The target is an Impact N-terminal domain-containing protein from Agaricomycetes fungi, possibly a single domain of it: MDDSSTKKSVGTLDSFIKSSRPPPEPLATSQEIRDRGSIFVANIYQATSPEEAKARINHLKHVVHGSRPASHEIAAWRCMVLKYGRTGLGGPDDFELRSGSTDDGENWAGGKVLKVMQIQAIIDAVVIVSRW

The starting binder is a nanobody of 121 residues: QVQLVESGGGLVQAGGSLRLSCAASGFTISTYTTRWYRQAPGKEREWVAAIFPGIDITYYADSVKGRFTISRDNAKNTVYLQMNSLKPEDTAVYYCNVINVGPSGKILFYWGQGTQVTVSA

Computed backbone of the complex, before any changes:
């Protein structure tokens, strides 16, 4: 018995109201790394869905960096999304991994960030590498 | 012979502190994301805190932020949850969970059996 359409309708209005609220602070921010004339800063945010990850990327890009835009906001996310009707208390079959990346105009860069997240077993997060 | 065992629960007065332990055997806990969950009577199990593998980046549910601290001791193969300024609404069974997705895409996922925390008014 799935009642998601009713929740979606109510959530749509609440989403507009909630989306005007500031998102949470990053879990961590790196020091500046200077390399061959560029400045890099990495930010990690909690994100439990691709939609939340994209919201963090957009907020960083357009709000946090709005007055001094980075030339690239390179990002990757890995989110363990709960399958419908599951509690999260069972085995791995309760979840599916939803992951992705964005190069933001810098070829292959998002895939490299994603690879690091895979090697480091980072989940339920979005990693954003800003380049100036 | 993989095992994940919580301990450190008990009865404590409001405002008090407890430290929970999640001890791993048969695998290296620092290669997994470790998360704490809790389940209060009559409620769904909810996420509380997490620590990333290999690095000490931590994050918390809003309801416990500033009061709870997750940490890891690699030498003891153990993750801790330090719980300060406890409130009656923190009463629950606390579970630790470890998860990693290996290079082949195989999910590695274990739960402990839980430890009871009871906070009296």
């Amino acid at each position: 018995m799935d009642d998601s359409s009713t929740k979606k309708s109510v959530g749509t209005l609440d989403s507009f109201i909630k989306s005007s609220r500031p998102p949470p602070e990053p879990l961590a921010t790196s020091q500046e790394i200077r390399d061959r004339g560029s400045i890099f800063v990495a930010n990690i945010y909690q994100a439990t869905s691709p939609e939340e990850a994209k919201a963090r990327i957009n907020h960083l890009k357009h709000v946090v960096h709005g007055s001094r835009p980075a030339s690239h906001e390179i990002a990757a996310w890995r989110c363990m999304v709960l399958k419908y009707g599951r509690t999260g208390l069972g085995g791995p079959d309760d979840f599916e991994l939803r992951s992705g990346s964005t190069d933001d105009g810098e070829n292959w860069a998002g895939g490299k960030v994603l690879k690091v997240m895979q090697i480091q077993a980072i989940i339920d997060a979005v990693v954003i590498v800003s380049r100036w | 012979q993989v095992q994940l065992v919580e301990s450190g629960g008990g009865l404590v007065q409001a405002g008090g502190s407890l430290r929970l332990s999640c001890a791993a055997s048969g695998f290296t806990i620092s290669t997994y994301t470790t998360r704490w969950y809790r389940q209060a009577p009559g409620k769904e199990r909810e996420w509380v805190a997490a620590i990333f593998p290999g690095i000490d980046i931590t994050y918390y549910a809003d309801s416990v932020k500033g009061r709870f601290t997750i940490s890891r001791d690699n030498a003891k193969n153990t993750v801790y949850l330090q719980m300060n300024s406890l409130k009656p609404e923190d009463t629950a069974v606390y579970y630790c969970n470890v998860i990693n997705v290996g290079p082949s895409g195989k999910i590695l996922f274990y739960w402990g059996q839980g430890t009871q925390v009871t906070v009296s008014a």

The site is largely nonpolar. The target's strands contribute L27, A28, I44, M80, F95, L97 and A125, its helices P92 and I119, and its loops L89, G91 and the run A121, I122, I123. Among these lie the polar Q46 and Q118 and the charged R21, R78 and D124.

All structures and changes in binding described here are computed, and none is measured. Residues are numbered sequentially along each chain, not by an antibody scheme. Each candidate is compared with its parent, the best design so far. The first parent is the starting nanobody, which has no reliable modelled position on the target.

## Candidate 1: P53H/F109Y

Once P53H/F109Y is introduced, the predicted interaction with the target weakens. The substitutions replace a rigid proline in the binder's CDR2 with histidine and add a hydroxyl to an aromatic ring in CDR3. Neither parent nor candidate docks convincingly, so no particular contact can be blamed.

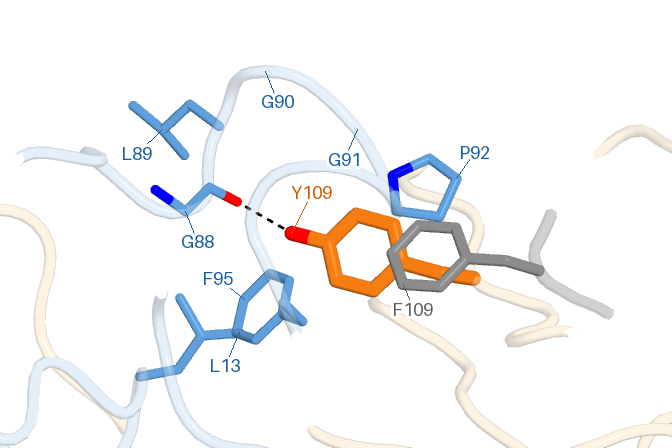
F109Y near target L89, G91, P92 and F95, with the old side chain gray, the new one orange and target residues blue. Dashes in these pictures mark polar contacts in a single prediction; only those that persist from model to model count as bonds in the text.

## Candidate 2: T31V/T33I

Engineered into the parent, T31V/T33I loosens predicted binding. Two CDR1 threonines lose their hydroxyls while remaining β-branched. The added hydrophobicity does not settle the nanobody on the target, and there are no dependable contacts to interpret.

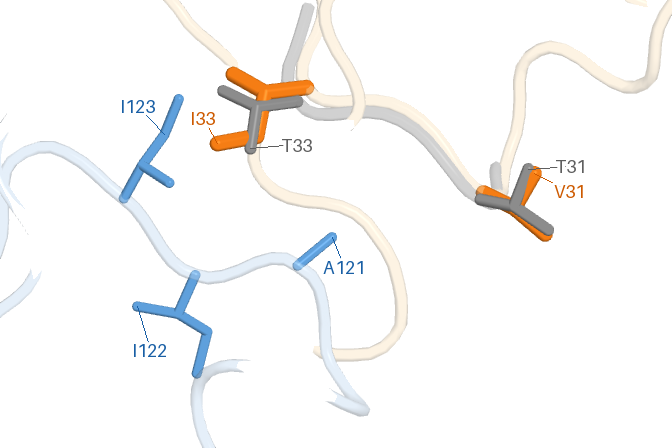
T31V/T33I with target A121, I122 and I123.

## Candidate 3: F52R/F109H

In terms of predicted binding, F52R/F109H is a step backward from the parent. One phenylalanine in CDR2 and another in CDR3 give way to polar side chains. These may suit a nonpolar site poorly, but the binder's placement remains uncertain and the two effects cannot be separated.

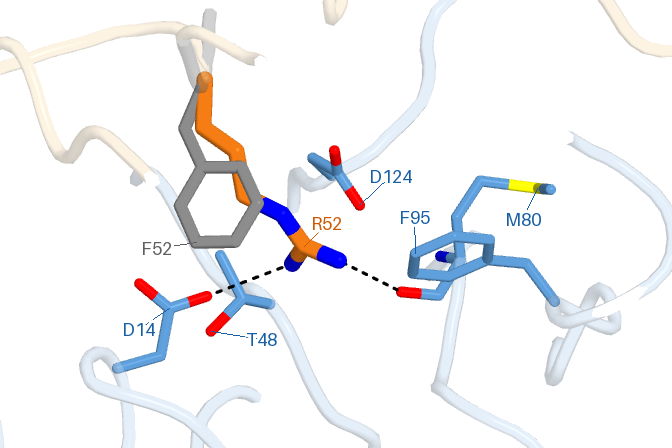
F52R, with the old binder superposed on the new pose, and target D14, T48, M80, F95 and D124.

## Candidate 4: F52I

With F52I alone, the modelled interaction weakens. This CDR2 position stays hydrophobic but trades a flat ring for a smaller, branched chain. Size or shape may therefore matter here, although no trustworthy pose is available to show how.

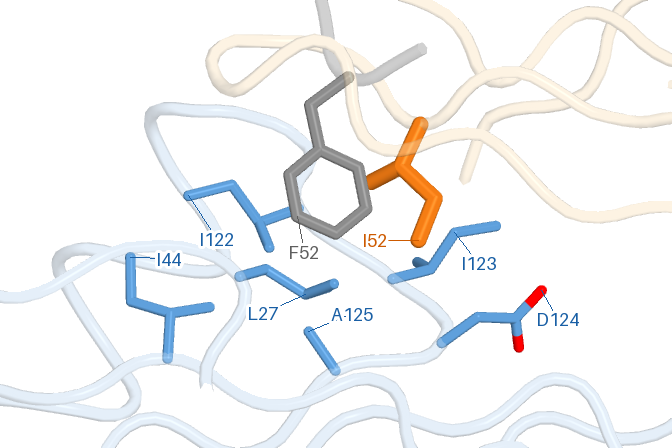
F52I among target L27, I44, I122, I123, D124 and A125.

## Candidate 5: R35Y/I55L

The R35Y/I55L pair is expected to loosen binding. It removes a positive charge at the end of CDR1 and shifts the branch point of a CDR2 side chain. The complex is still poorly defined, leaving the cause open.

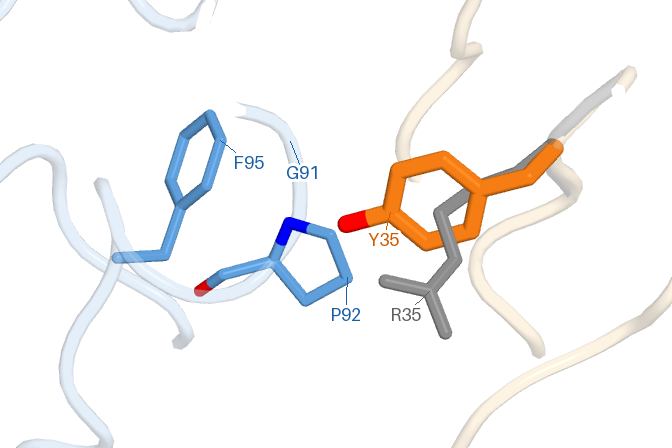
R35Y, with the old binder superposed on the new pose, and target G91, P92 and F95.

## Candidate 6: F109S

For predicted binding, F109S is a setback. Serine strips most of the nonpolar surface from this CDR3 position. That is a plausible cost, though it cannot be traced to contacts while neither design docks reliably.

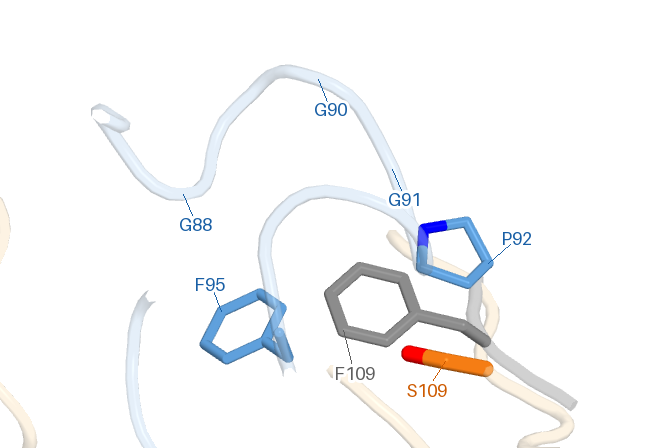
F109S with target G88, G90, G91, P92 and F95.

## Candidate 7: F52E

When F52E is introduced, the computed interaction weakens. A carboxylate, which is costly to bury without a partner, replaces the CDR2 ring, and the pose stays unresolved. All three replacements of F52 so far belong to candidates that trail the parent.

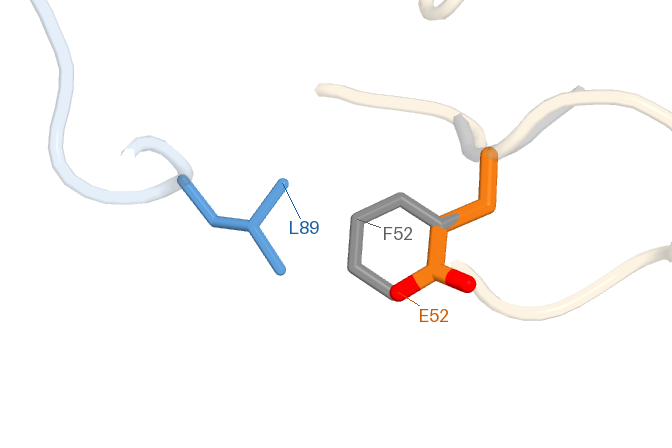
F52E, with the old binder superposed on the new pose, and target L89.

## Candidate 8: P53H/V101H

Built into the parent, P53H/V101H loosens modelled binding. Polar imidazole rings replace small nonpolar residues in CDR2 and CDR3, and no credible pose emerges. P53H has now appeared in two weaker candidates, but never alone, so its own effect is unknown.

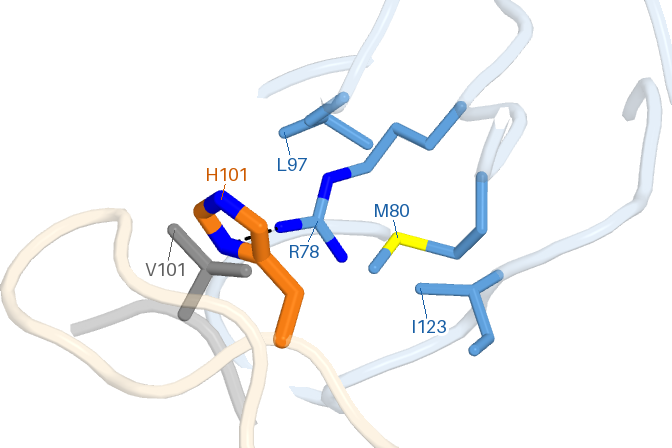
V101H with target R78, M80, L97 and I123.

## Candidate 9: I99V/P103I

In predicted binding, I99V/P103I is a large improvement over the parent. For the first time the nanobody takes up a well-defined position. In CDR3, V99 rests against target I123, while I103 lies against the helical target residues Q118 and I119.

Valine is one carbon smaller than isoleucine and may fit more easily beside the target's I123. Replacing proline frees the loop backbone and supplies a larger hydrophobic side chain. Either change, or both, could account for the gain. Both are carried forward in the new parent.

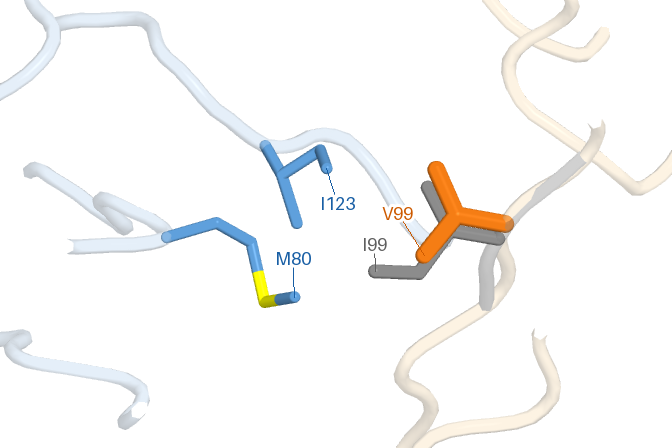
I99V with target M80 and I123.

## Candidate 10: T31Q/F109V

Once T31Q/F109V is added, the predicted interaction weakens. Binder position 31 only grazes target A121, whether it is threonine or glutamine. The visible difference is in CDR3, where F109 covers target G91, P92 and F95 but V109 reaches only P92. Valine is probably too short for this patch, although a cost from T31Q cannot be excluded.

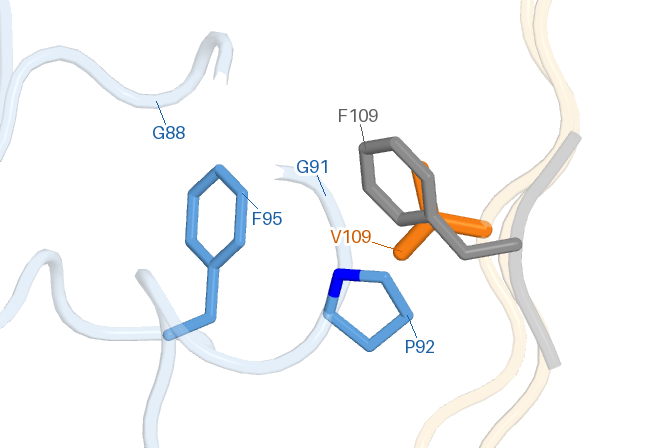
F109V with target G88, G91, P92 and F95.

## Candidate 11: T33D/K106R

Engineered into the parent, T33D/K106R tightens predicted binding. In CDR1, T33 brushes target A121 and I123, whereas D33 retains only the light contact with I123. In CDR3, neither K106 nor R106 engages the target consistently. These contacts do not explain the gain. The candidate becomes the parent, with both substitutions retained.

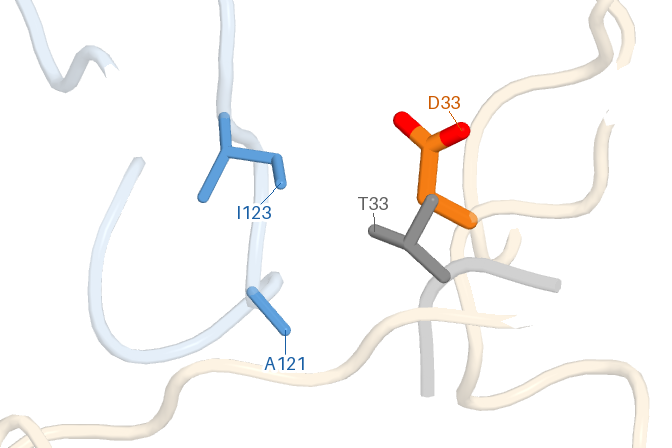
T33D with target A121 and I123.

## Candidate 12: I57T

In terms of modelled binding, I57T is a large step backward. The parent's I57, in CDR2, sits against the target strand residues L27 and A28. With threonine there, the whole binder loses its defined pose. Threonine keeps the β-branch but is shorter and carries a hydroxyl, which suggests that this small hydrophobic contact is an important anchor.

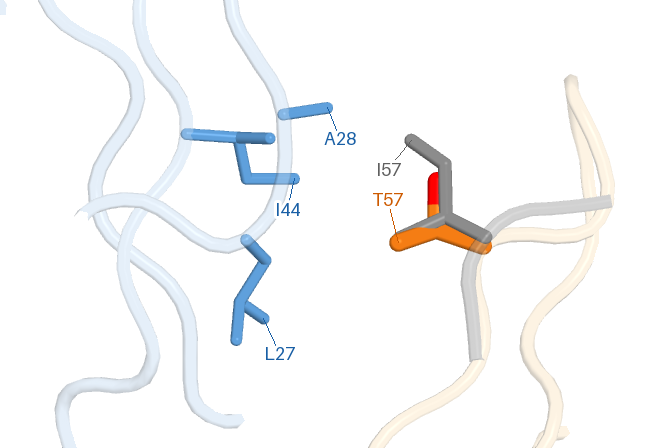
I57T, with the variant superposed on the earlier design's pose, and target L27, A28 and I44.

## Candidate 13: D33T

When D33T restores the original threonine, the predicted interaction weakens. This happens even though T33 recovers its light contact with target A121, keeps the one with I123, and binder V101 gains packing against target R78.

Because R106 is unchanged, this candidate isolates position 33 and shows that aspartate is favored over threonine in this background. The contacts do not reveal why, and whether K106R contributes anything remains open. The parent keeps D33.

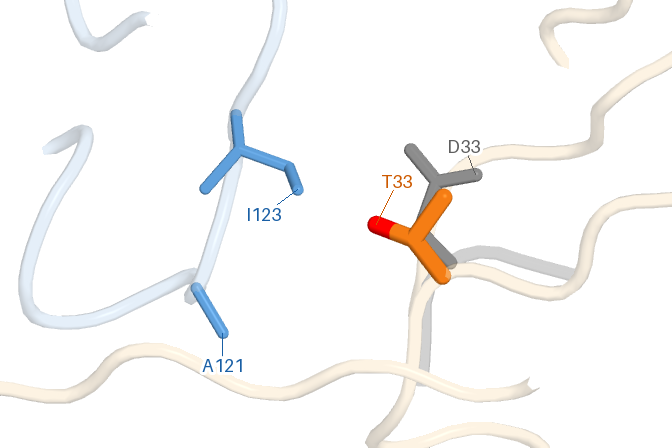
D33T with target A121 and I123.

## Candidate 14: F109M

Introduced into the parent, F109M tightens computed binding. The binder's F109 lies against target M80, G91, P92 and F95, and M109 meets the same four residues. Methionine is long and nonpolar but flexible, so it may follow this surface more closely than a rigid ring does.

That reading agrees with the weaker candidates carrying short serine or valine, or the more polar rings of tyrosine or histidine, although most of those also carry a second substitution. M109 joins the parent.

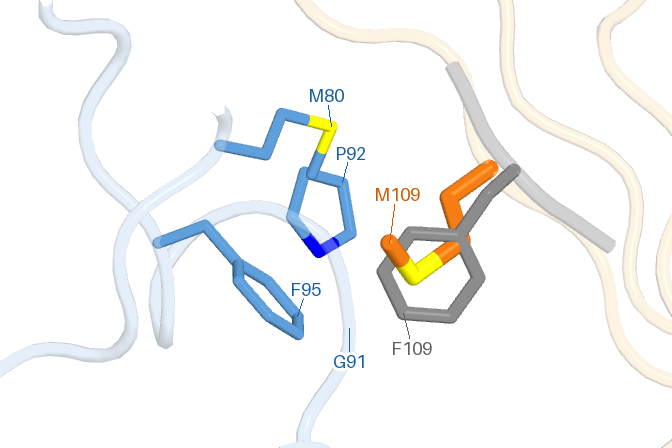
F109M with target M80, G91, P92 and F95.

## Candidate 15: F52Y/I103N

For predicted binding, F52Y/I103N falls far behind the parent. The binder's F52 nestles among target L27, I44, I122 and A125. Y52 forms a hydrogen bond to the backbone of target D124 but loses I44. Meanwhile N103 only skims target Q118, where I103 packs against both Q118 and I119.

The new hydrogen bond apparently does not repay the loss of nonpolar packing at two places. How the cost divides between the substitutions is unknown.

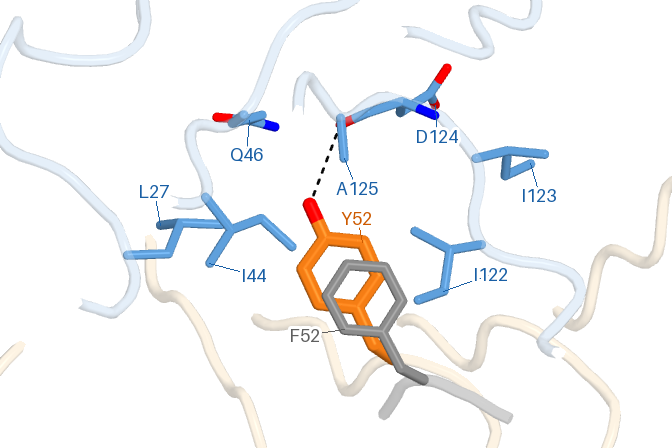
F52Y among target L27, I44, Q46, I122, I123, D124 and A125.

## Candidate 16: F52L/M109G

Once F52L/M109G is introduced, the predicted interaction weakens sharply, and the binder no longer holds a reliable pose. Leucine offers less surface to the target pocket of L27, I44, I122 and A125. Glycine leaves no side chain for target M80, G91, P92 and F95, and makes the CDR3 backbone more flexible. Two probable anchors are reduced together, so neither can be singled out.

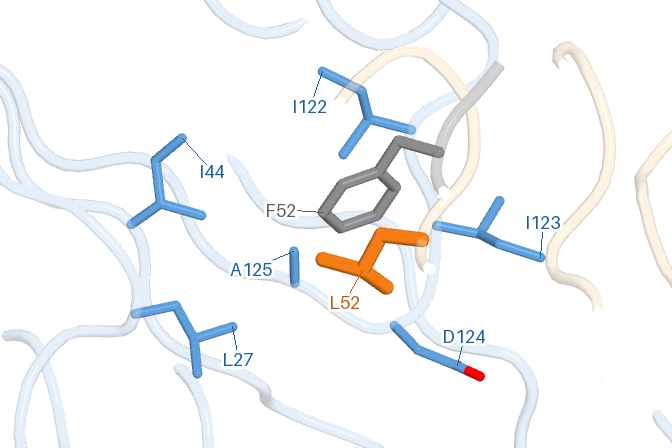
F52L among target L27, I44, I122, I123, D124 and A125.

## What the target asks of a binder

The best design is candidate 14, carrying T33D/I99V/P103I/K106R/F109M: QVQLVESGGGLVQAGGSLRLSCAASGFTISTYDTRWYRQAPGKEREWVAAIFPGIDITYYADSVKGRFTISRDNAKNTVYLQMNSLKPEDTAVYYCNVVNVGISGRILMYWGQGTQVTVSA

It has a well-defined modelled interface and is predicted to bind far better than the starting nanobody.

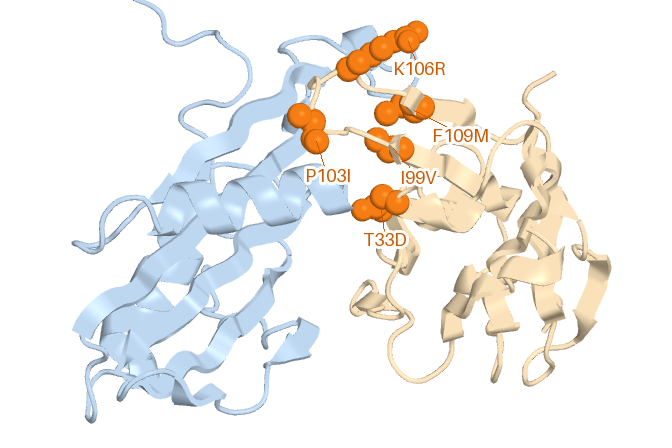
The final complex, with the target pale blue, the binder pale orange and the side chains that differ from the start as orange spheres.

The predictions favor hydrophobic side chains of matched size in CDR2. Binder position 52 suits phenylalanine, which meets target L27, I44, I122 and A125; every candidate with arginine, glutamate, isoleucine, leucine or tyrosine there fares worse. Position 57 suits isoleucine against target L27 and A28. Alongside them, binder Y59 contacts target L27 and Q46, and binder P53 contacts target A121.

In CDR3, the predictions favor a long, flexible, nonpolar residue at 109, with methionine ahead of phenylalanine. It shares the target's M80, P92 and F95 with binder I107. V99 and I103 are favored as a pair, the first against target M80 and I123, the second against Q118 and I119. Binder V101 packs on target L97 and I123, and framework residues R45 and W111 both meet target L89.

Polar contacts complete the modelled interface. Binder R35 forms a salt bridge with target D124, and binder D62 forms another with target R21, while binder V101 and G102 make backbone hydrogen bonds to target R78. None of these is tested in isolation. Aspartate is preferred to threonine at binder position 33, where it packs on target I123 in the final model, though the reason is unclear.

The predictions argue against shrinking the side chains at binder positions 52, 57 and 109 to short ones or making them polar, and, less directly, against a polar residue at 103. At this site, a hydrogen bond appears to be a poor exchange for well-fitted nonpolar packing.